The binder covers a patch of human bone morphogenetic protein 3 where a proline-rich loop runs into a helix, presenting a mixture of nonpolar side chains, polar side chains and exposed backbone. All structures described here are computed, and each effect on binding comes from a calculation rather than a measurement.

The target sequence is: QWIEPRNCARRYLKVDFADIGWSEWIISPKSFDAYYCSGACQFPMPKSLKPSNHATIQSIVRAVGVVPGIPEPCCVPEKMSSLSILFFDENKNVVLKVYPNMTVESCACR

The starting design, an 87-residue helical minibinder with no reliable predicted placement on the target, is: QFELLQKLLNMPDSASDKEYQFQQSQVILSILKNRFRKAVKAGDESELRAVRRRYEKLIRDAARVDPEMARILRRQGREMEEYFAQQ

The first candidate changes leucine 5 to tyrosine in helix 1, and serine 25 to tyrosine and isoleucine 28 to tryptophan in helix 2. It is predicted to bind as poorly as the start, which remains the working design. The added aromatic bulk yields no settled placement.

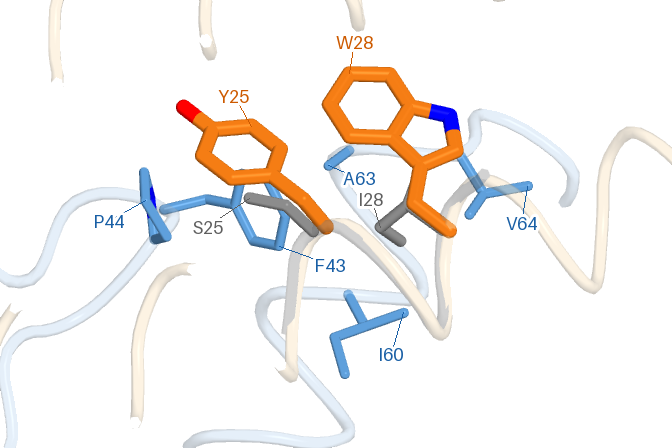
Isoleucine 28 to tryptophan and serine 25 to tyrosine near target Phe43, Pro44, Ile60 and Val64, with old side chains gray, new ones orange and target residues blue. In every panel, a dashed line is a polar contact in that particular model; the text follows the consensus of the predictions, so the two can differ.

Changing loop proline 12 to aspartate, valine 27 to isoleucine in helix 2 and arginine 54 to alanine in helix 3 leaves predicted binding equally poor. There are still no dependable contacts to interpret, and the edits are dropped.

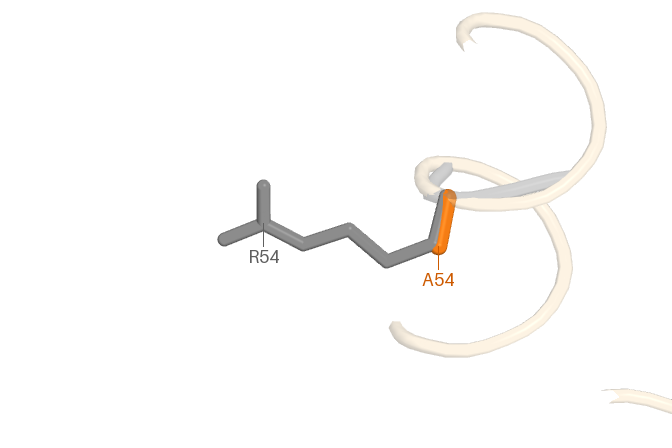
Arginine 54 to alanine, with the old binder overlaid on the new pose and no target residue near enough to draw.

The next candidate changes tyrosine 20 to phenylalanine and isoleucine 28 to valine in helix 2, and aspartate 61 to asparagine in helix 3. It is predicted to bind far more tightly and becomes the working design. A defined interface appears: Phe20 lies against Met45, Pro46, Lys47 and Pro51 of the target loop, Val28 meets target Phe43, Ile60 and Val64, and Asn61 grazes target Phe43 and Pro44. Both new nonpolar side chains plausibly suit these largely hydrophobic surroundings, but no edit can be credited alone.

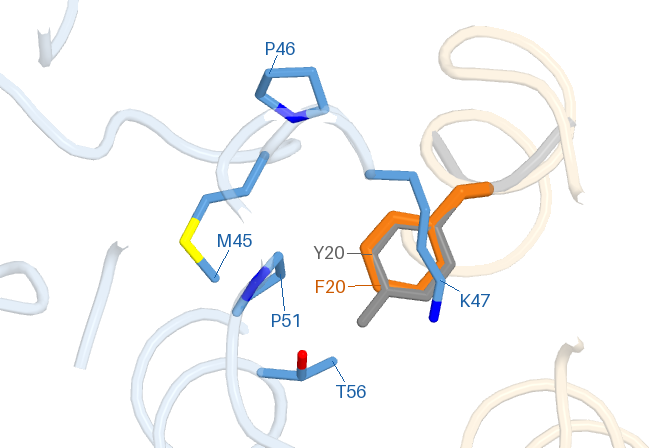
Tyrosine 20 to phenylalanine among target Met45, Pro46, Lys47, Pro51 and Thr56.

Editing glutamine 24 to valine in helix 2 is predicted to destabilize the complex greatly. Gln24 rests against target Phe43 and Pro44 and hydrogen-bonds to the backbone of Met45; with valine, the binder has no reliable placement. Valine is shorter and lacks an amide, so the reach and hydrogen bonding of glutamine probably matter here. Gln24 stays.

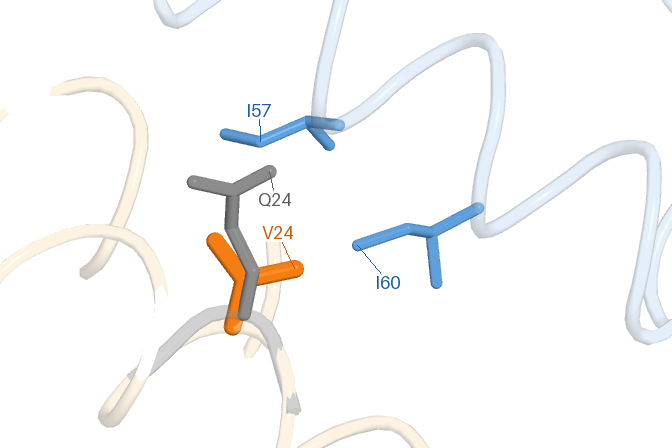
Glutamine 24 to valine near target Ile57 and Ile60, with the old binder overlaid on the new pose.

A candidate combining asparagine 10 to aspartate in helix 1, proline 12 to aspartate and glutamine 21 to methionine in helix 2 is predicted to bind far more weakly and is discarded. Its position on the target becomes uncertain. Asn10 has no consistent partner and Pro12 only brushes target Lys47, whereas Gln21 lies along target Pro44, Met45 and Pro46 and hydrogen-bonds to the Pro44 backbone. Losing that bond is a plausible cause, though not an isolated one.

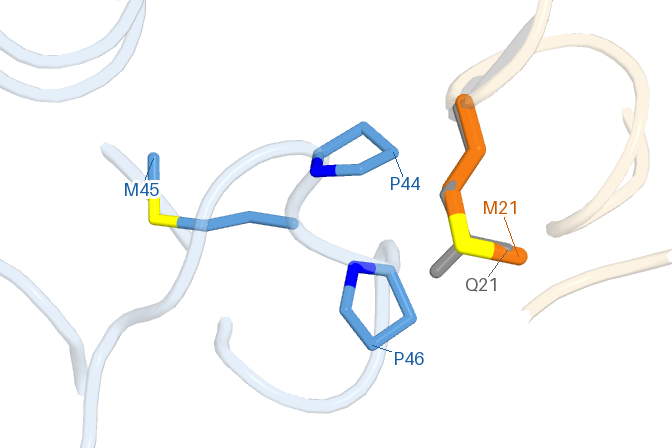
Glutamine 21 to methionine beside target Pro44, Met45 and Pro46.

Together, phenylalanine 20 to glycine, arginine 54 to phenylalanine and asparagine 61 to isoleucine are predicted to diminish binding sharply, and none is kept. No dependable pose survives. Glycine removes the ring that meets the target loop and may loosen helix 2. Phenylalanine, meanwhile, cannot reproduce the hydrogen bond that Arg54 makes to the target's Arg62 backbone while lying against Val64 and Gly65. Either loss could contribute.

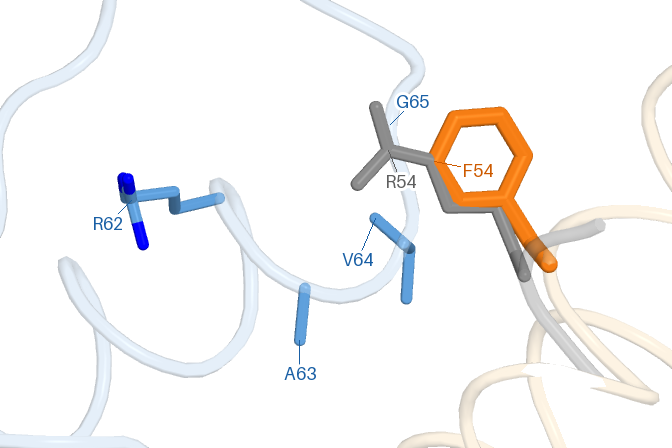
Arginine 54 to phenylalanine near target Arg62, Ala63, Val64 and Gly65.

With loop serine 16 to threonine, phenylalanine 20 to tyrosine and valine 28 to alanine, the candidate is predicted to bind more weakly, so the working design stands. Position 16 skims target Lys47 either way. Tyr20 gains a hydrogen bond to target Thr56 but leaves Met45 and Pro46, and Ala28 retains only target Phe43. Binder Leu32 reaches target Val64, while Arg35 stops resting on target Val66. The new contacts apparently fail to repay the lost packing.

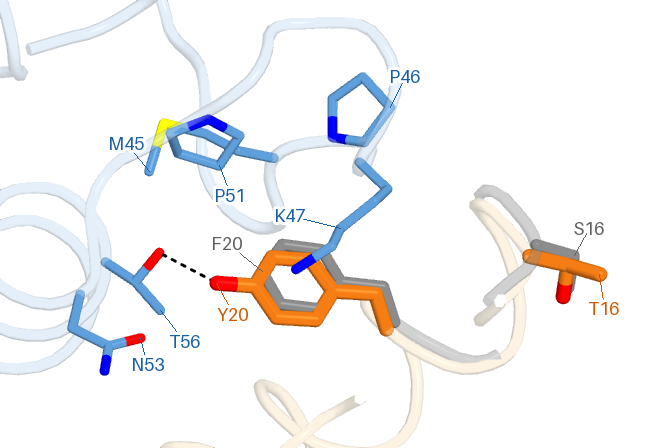
Phenylalanine 20 to tyrosine and serine 16 to threonine with target Met45, Pro46, Lys47, Pro51 and Thr56.

Changing glutamine 1 to aspartate at the amino terminus, leucine 4 to alanine in helix 1 and asparagine 34 to serine in helix 2 is predicted to boost binding slightly. All three edits enter the working design. None of these positions touches the target consistently before or after, so the contacts do not explain the gain.

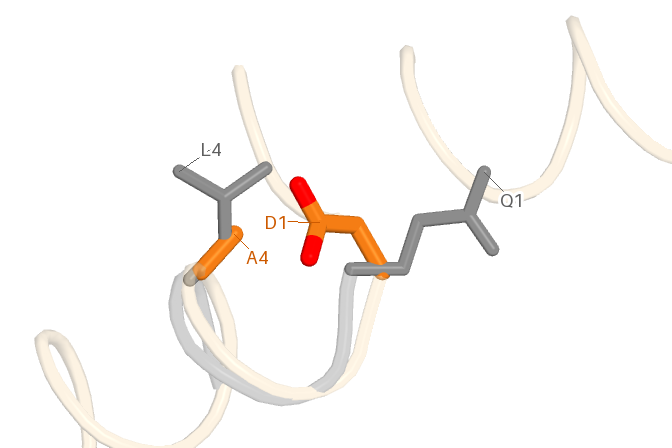
Glutamine 1 to aspartate and leucine 4 to alanine, with no target residue near enough to draw.

On its own, phenylalanine 20 to glutamine is predicted to destabilize the complex severely and is rejected. Gln20 keeps target Lys47 but loses Met45, Pro46 and Pro51, and binder Asp17 loses a hydrogen bond to target Ser48. New bonds from the backbones of binder Asp13 and Ala15 to target Lys47, and contact between Gln24 and target Thr56, do not compensate. This suggests that the loop's prolines and methionine favor a broad nonpolar ring over a flexible amide.

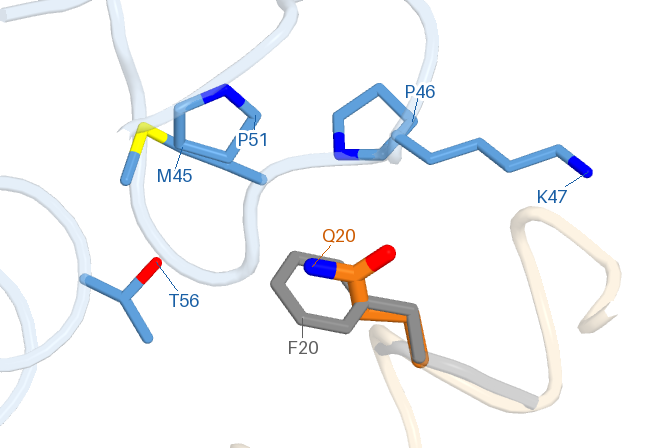
Phenylalanine 20 to glutamine among target Met45, Pro46, Lys47, Pro51 and Thr56.

Another candidate changes leucine 8 to methionine and leucine 9 to phenylalanine in helix 1, along with phenylalanine 20 to tyrosine. It is predicted to bind more weakly and is set aside. Met8 adds target Ile60 to the existing Thr56 contact, while Phe9 keeps target Asn53 and Ile57 and bonds to Asn53 through its own backbone. Further contacts form elsewhere. Tyr20, however, again trades target Met45 and Pro46 for a hydrogen bond to Thr56, suggesting that its hydroxyl draws the ring off a better resting place.

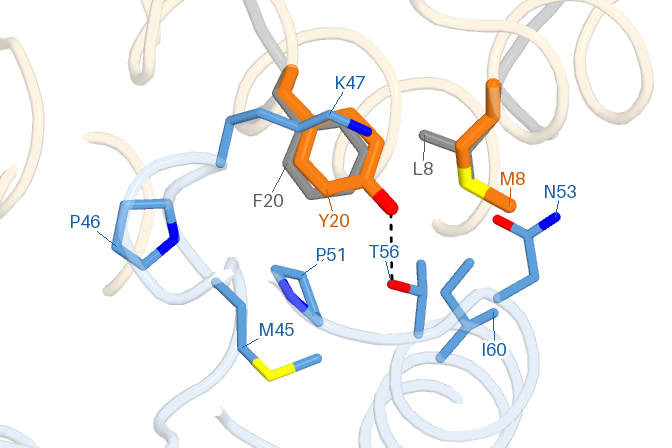
Phenylalanine 20 to tyrosine and leucine 8 to methionine with target Met45, Pro46, Lys47, Pro51, Thr56 and Ile60.

The edit of serine 25 to threonine is predicted to stabilize the complex slightly and joins the working design. Ser25 hardly reaches target Phe43 and Pro44, whereas Thr25 sits against both, and binder Arg64 gains contact with target Gln42. The extra methyl group probably fills a small gap beside these rings.

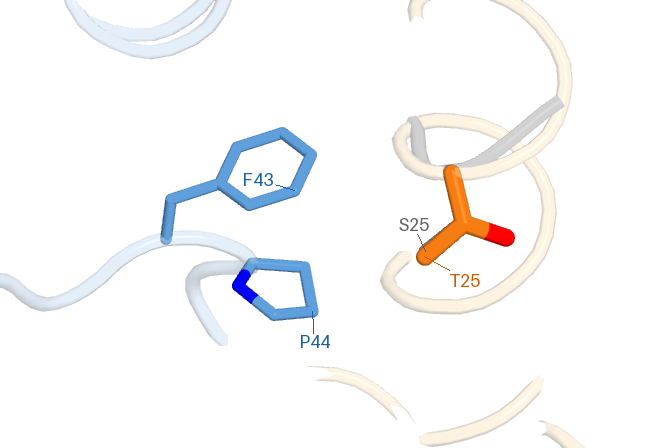
Serine 25 to threonine beside target Phe43 and Pro44.

Within helix 2, changing threonine 25 to serine, glutamine 26 to lysine and lysine 33 to methionine leaves predicted binding about the same, and the working design is retained. The contacts gained with threonine recede, the backbone of binder Leu9 bonds to target Asn53, and positions 26 and 33 remain without steady partners. This is consistent with threonine's advantage being small.

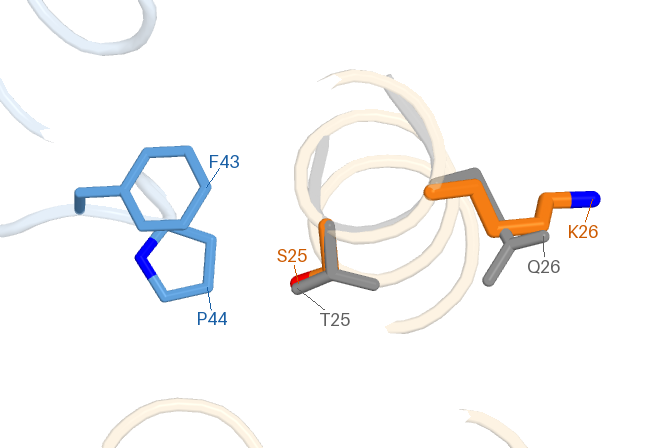
Threonine 25 to serine and glutamine 26 to lysine with target Phe43 and Pro44.

Combining loop aspartate 13 to glutamine, phenylalanine 20 to tyrosine and glutamine 21 to tyrosine is predicted to diminish binding greatly. The candidate lacks a trustworthy placement and is dropped. Asp13 only grazes target Lys47, but Phe20 and Gln21 both hold the target loop. Since other Tyr20 candidates keep a defined pose, replacing Gln21's backbone-binding amide with a bulky ring may add to the damage.

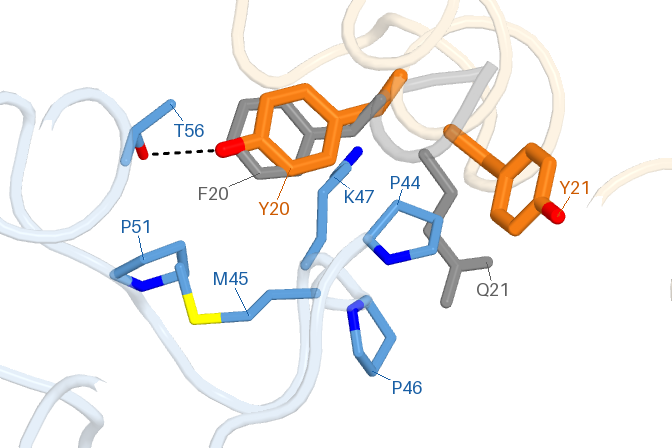
Phenylalanine 20 to tyrosine and glutamine 21 to tyrosine with target Pro44, Met45, Pro46, Lys47, Pro51 and Thr56.

A candidate with phenylalanine 20 to arginine, valine 28 to isoleucine and arginine 35 to valine, all in helix 2, is predicted to bind far more weakly and is not kept. It finds no settled position. Arg20 puts a charge where the ring meets the loop, Ile28 may crowd target Phe43, Ile60 and Val64, and Val35 cannot make Arg35's hydrogen bond to the target's Val64 backbone. These effects cannot be separated.

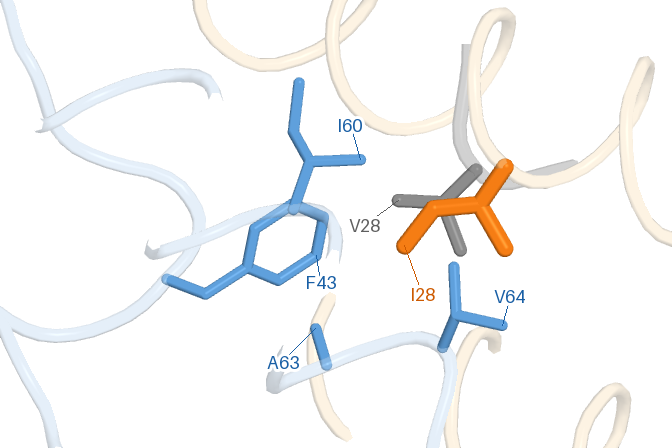
Valine 28 to isoleucine among target Phe43, Ile60, Ala63 and Val64.

Changing valine 28 to alanine and phenylalanine 36 to alanine in helix 2, with asparagine 61 to aspartate, leaves predicted binding essentially unchanged, and the edits are not adopted. Ala28 only brushes valine's partners, Thr25 loses target Phe43 and Arg64 no longer rests on target Gln42. In possible compensation, binder Leu32 meets target Val64, Asp61 meets Phe43, and Leu9's backbone bonds to Asn53. Position 36 has no steady contact either way. Neither Val28 nor Asn61 therefore appears indispensable.

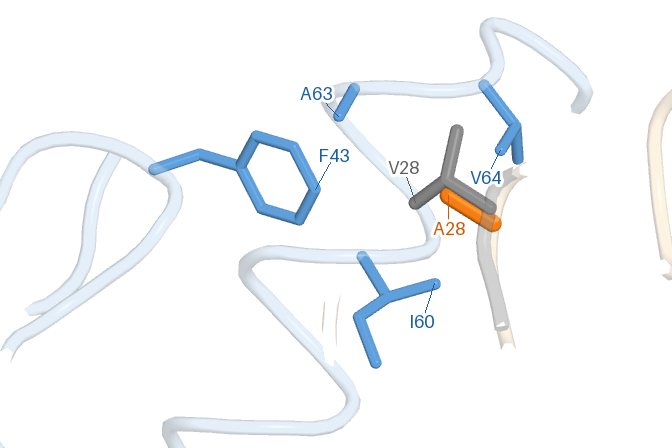
Valine 28 to alanine among target Phe43, Ile60, Ala63 and Val64.

The best design overall is the working design that gains Thr25, which also differs from the start by Asp1, Ala4, Phe20, Val28, Ser34 and Asn61. It is predicted to bind far more tightly than the start, although confidence in its modelled interface is only moderate.

Its sequence is: DFEALQKLLNMPDSASDKEFQFQQTQVVLSILKSRFRKAVKAGDESELRAVRRRYEKLIRNAARVDPEMARILRRQGREMEEYFAQQ

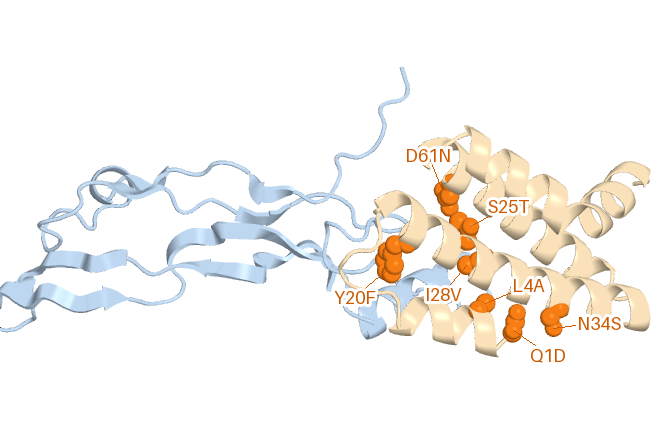
The final complex, with the target pale blue, the binder pale orange and side chains that differ from the start as orange spheres.

For this target, the predictions favor a binder helix that covers nonpolar side chains while hydrogen-bonding to exposed backbone. The clearest preferences are phenylalanine at position 20, against target Met45, Pro46, Lys47 and Pro51, and glutamine at 24, reaching the Met45 backbone. Binder Gln21 and Arg35 also bond to target backbone, though their support comes only from combined edits. Beside target Phe43, modest side chains suit: threonine has a slight edge at 25, and valine fits at 28, where alanine can be tolerated.

Around this core, binder Leu8, Leu9, Val27 and Ile31 cover the target helix, Arg54 meets its end, and Asp17, Leu58, Arg64 and Val65 line the loop, although none is tested alone. The predictions argue against polar or tiny replacements at 20, even tyrosine, against removing the amides at 21 and 24, and, more tentatively, against anything larger than valine at 28. They do not favor gaining hydrogen bonds at the expense of nonpolar packing on the target loop.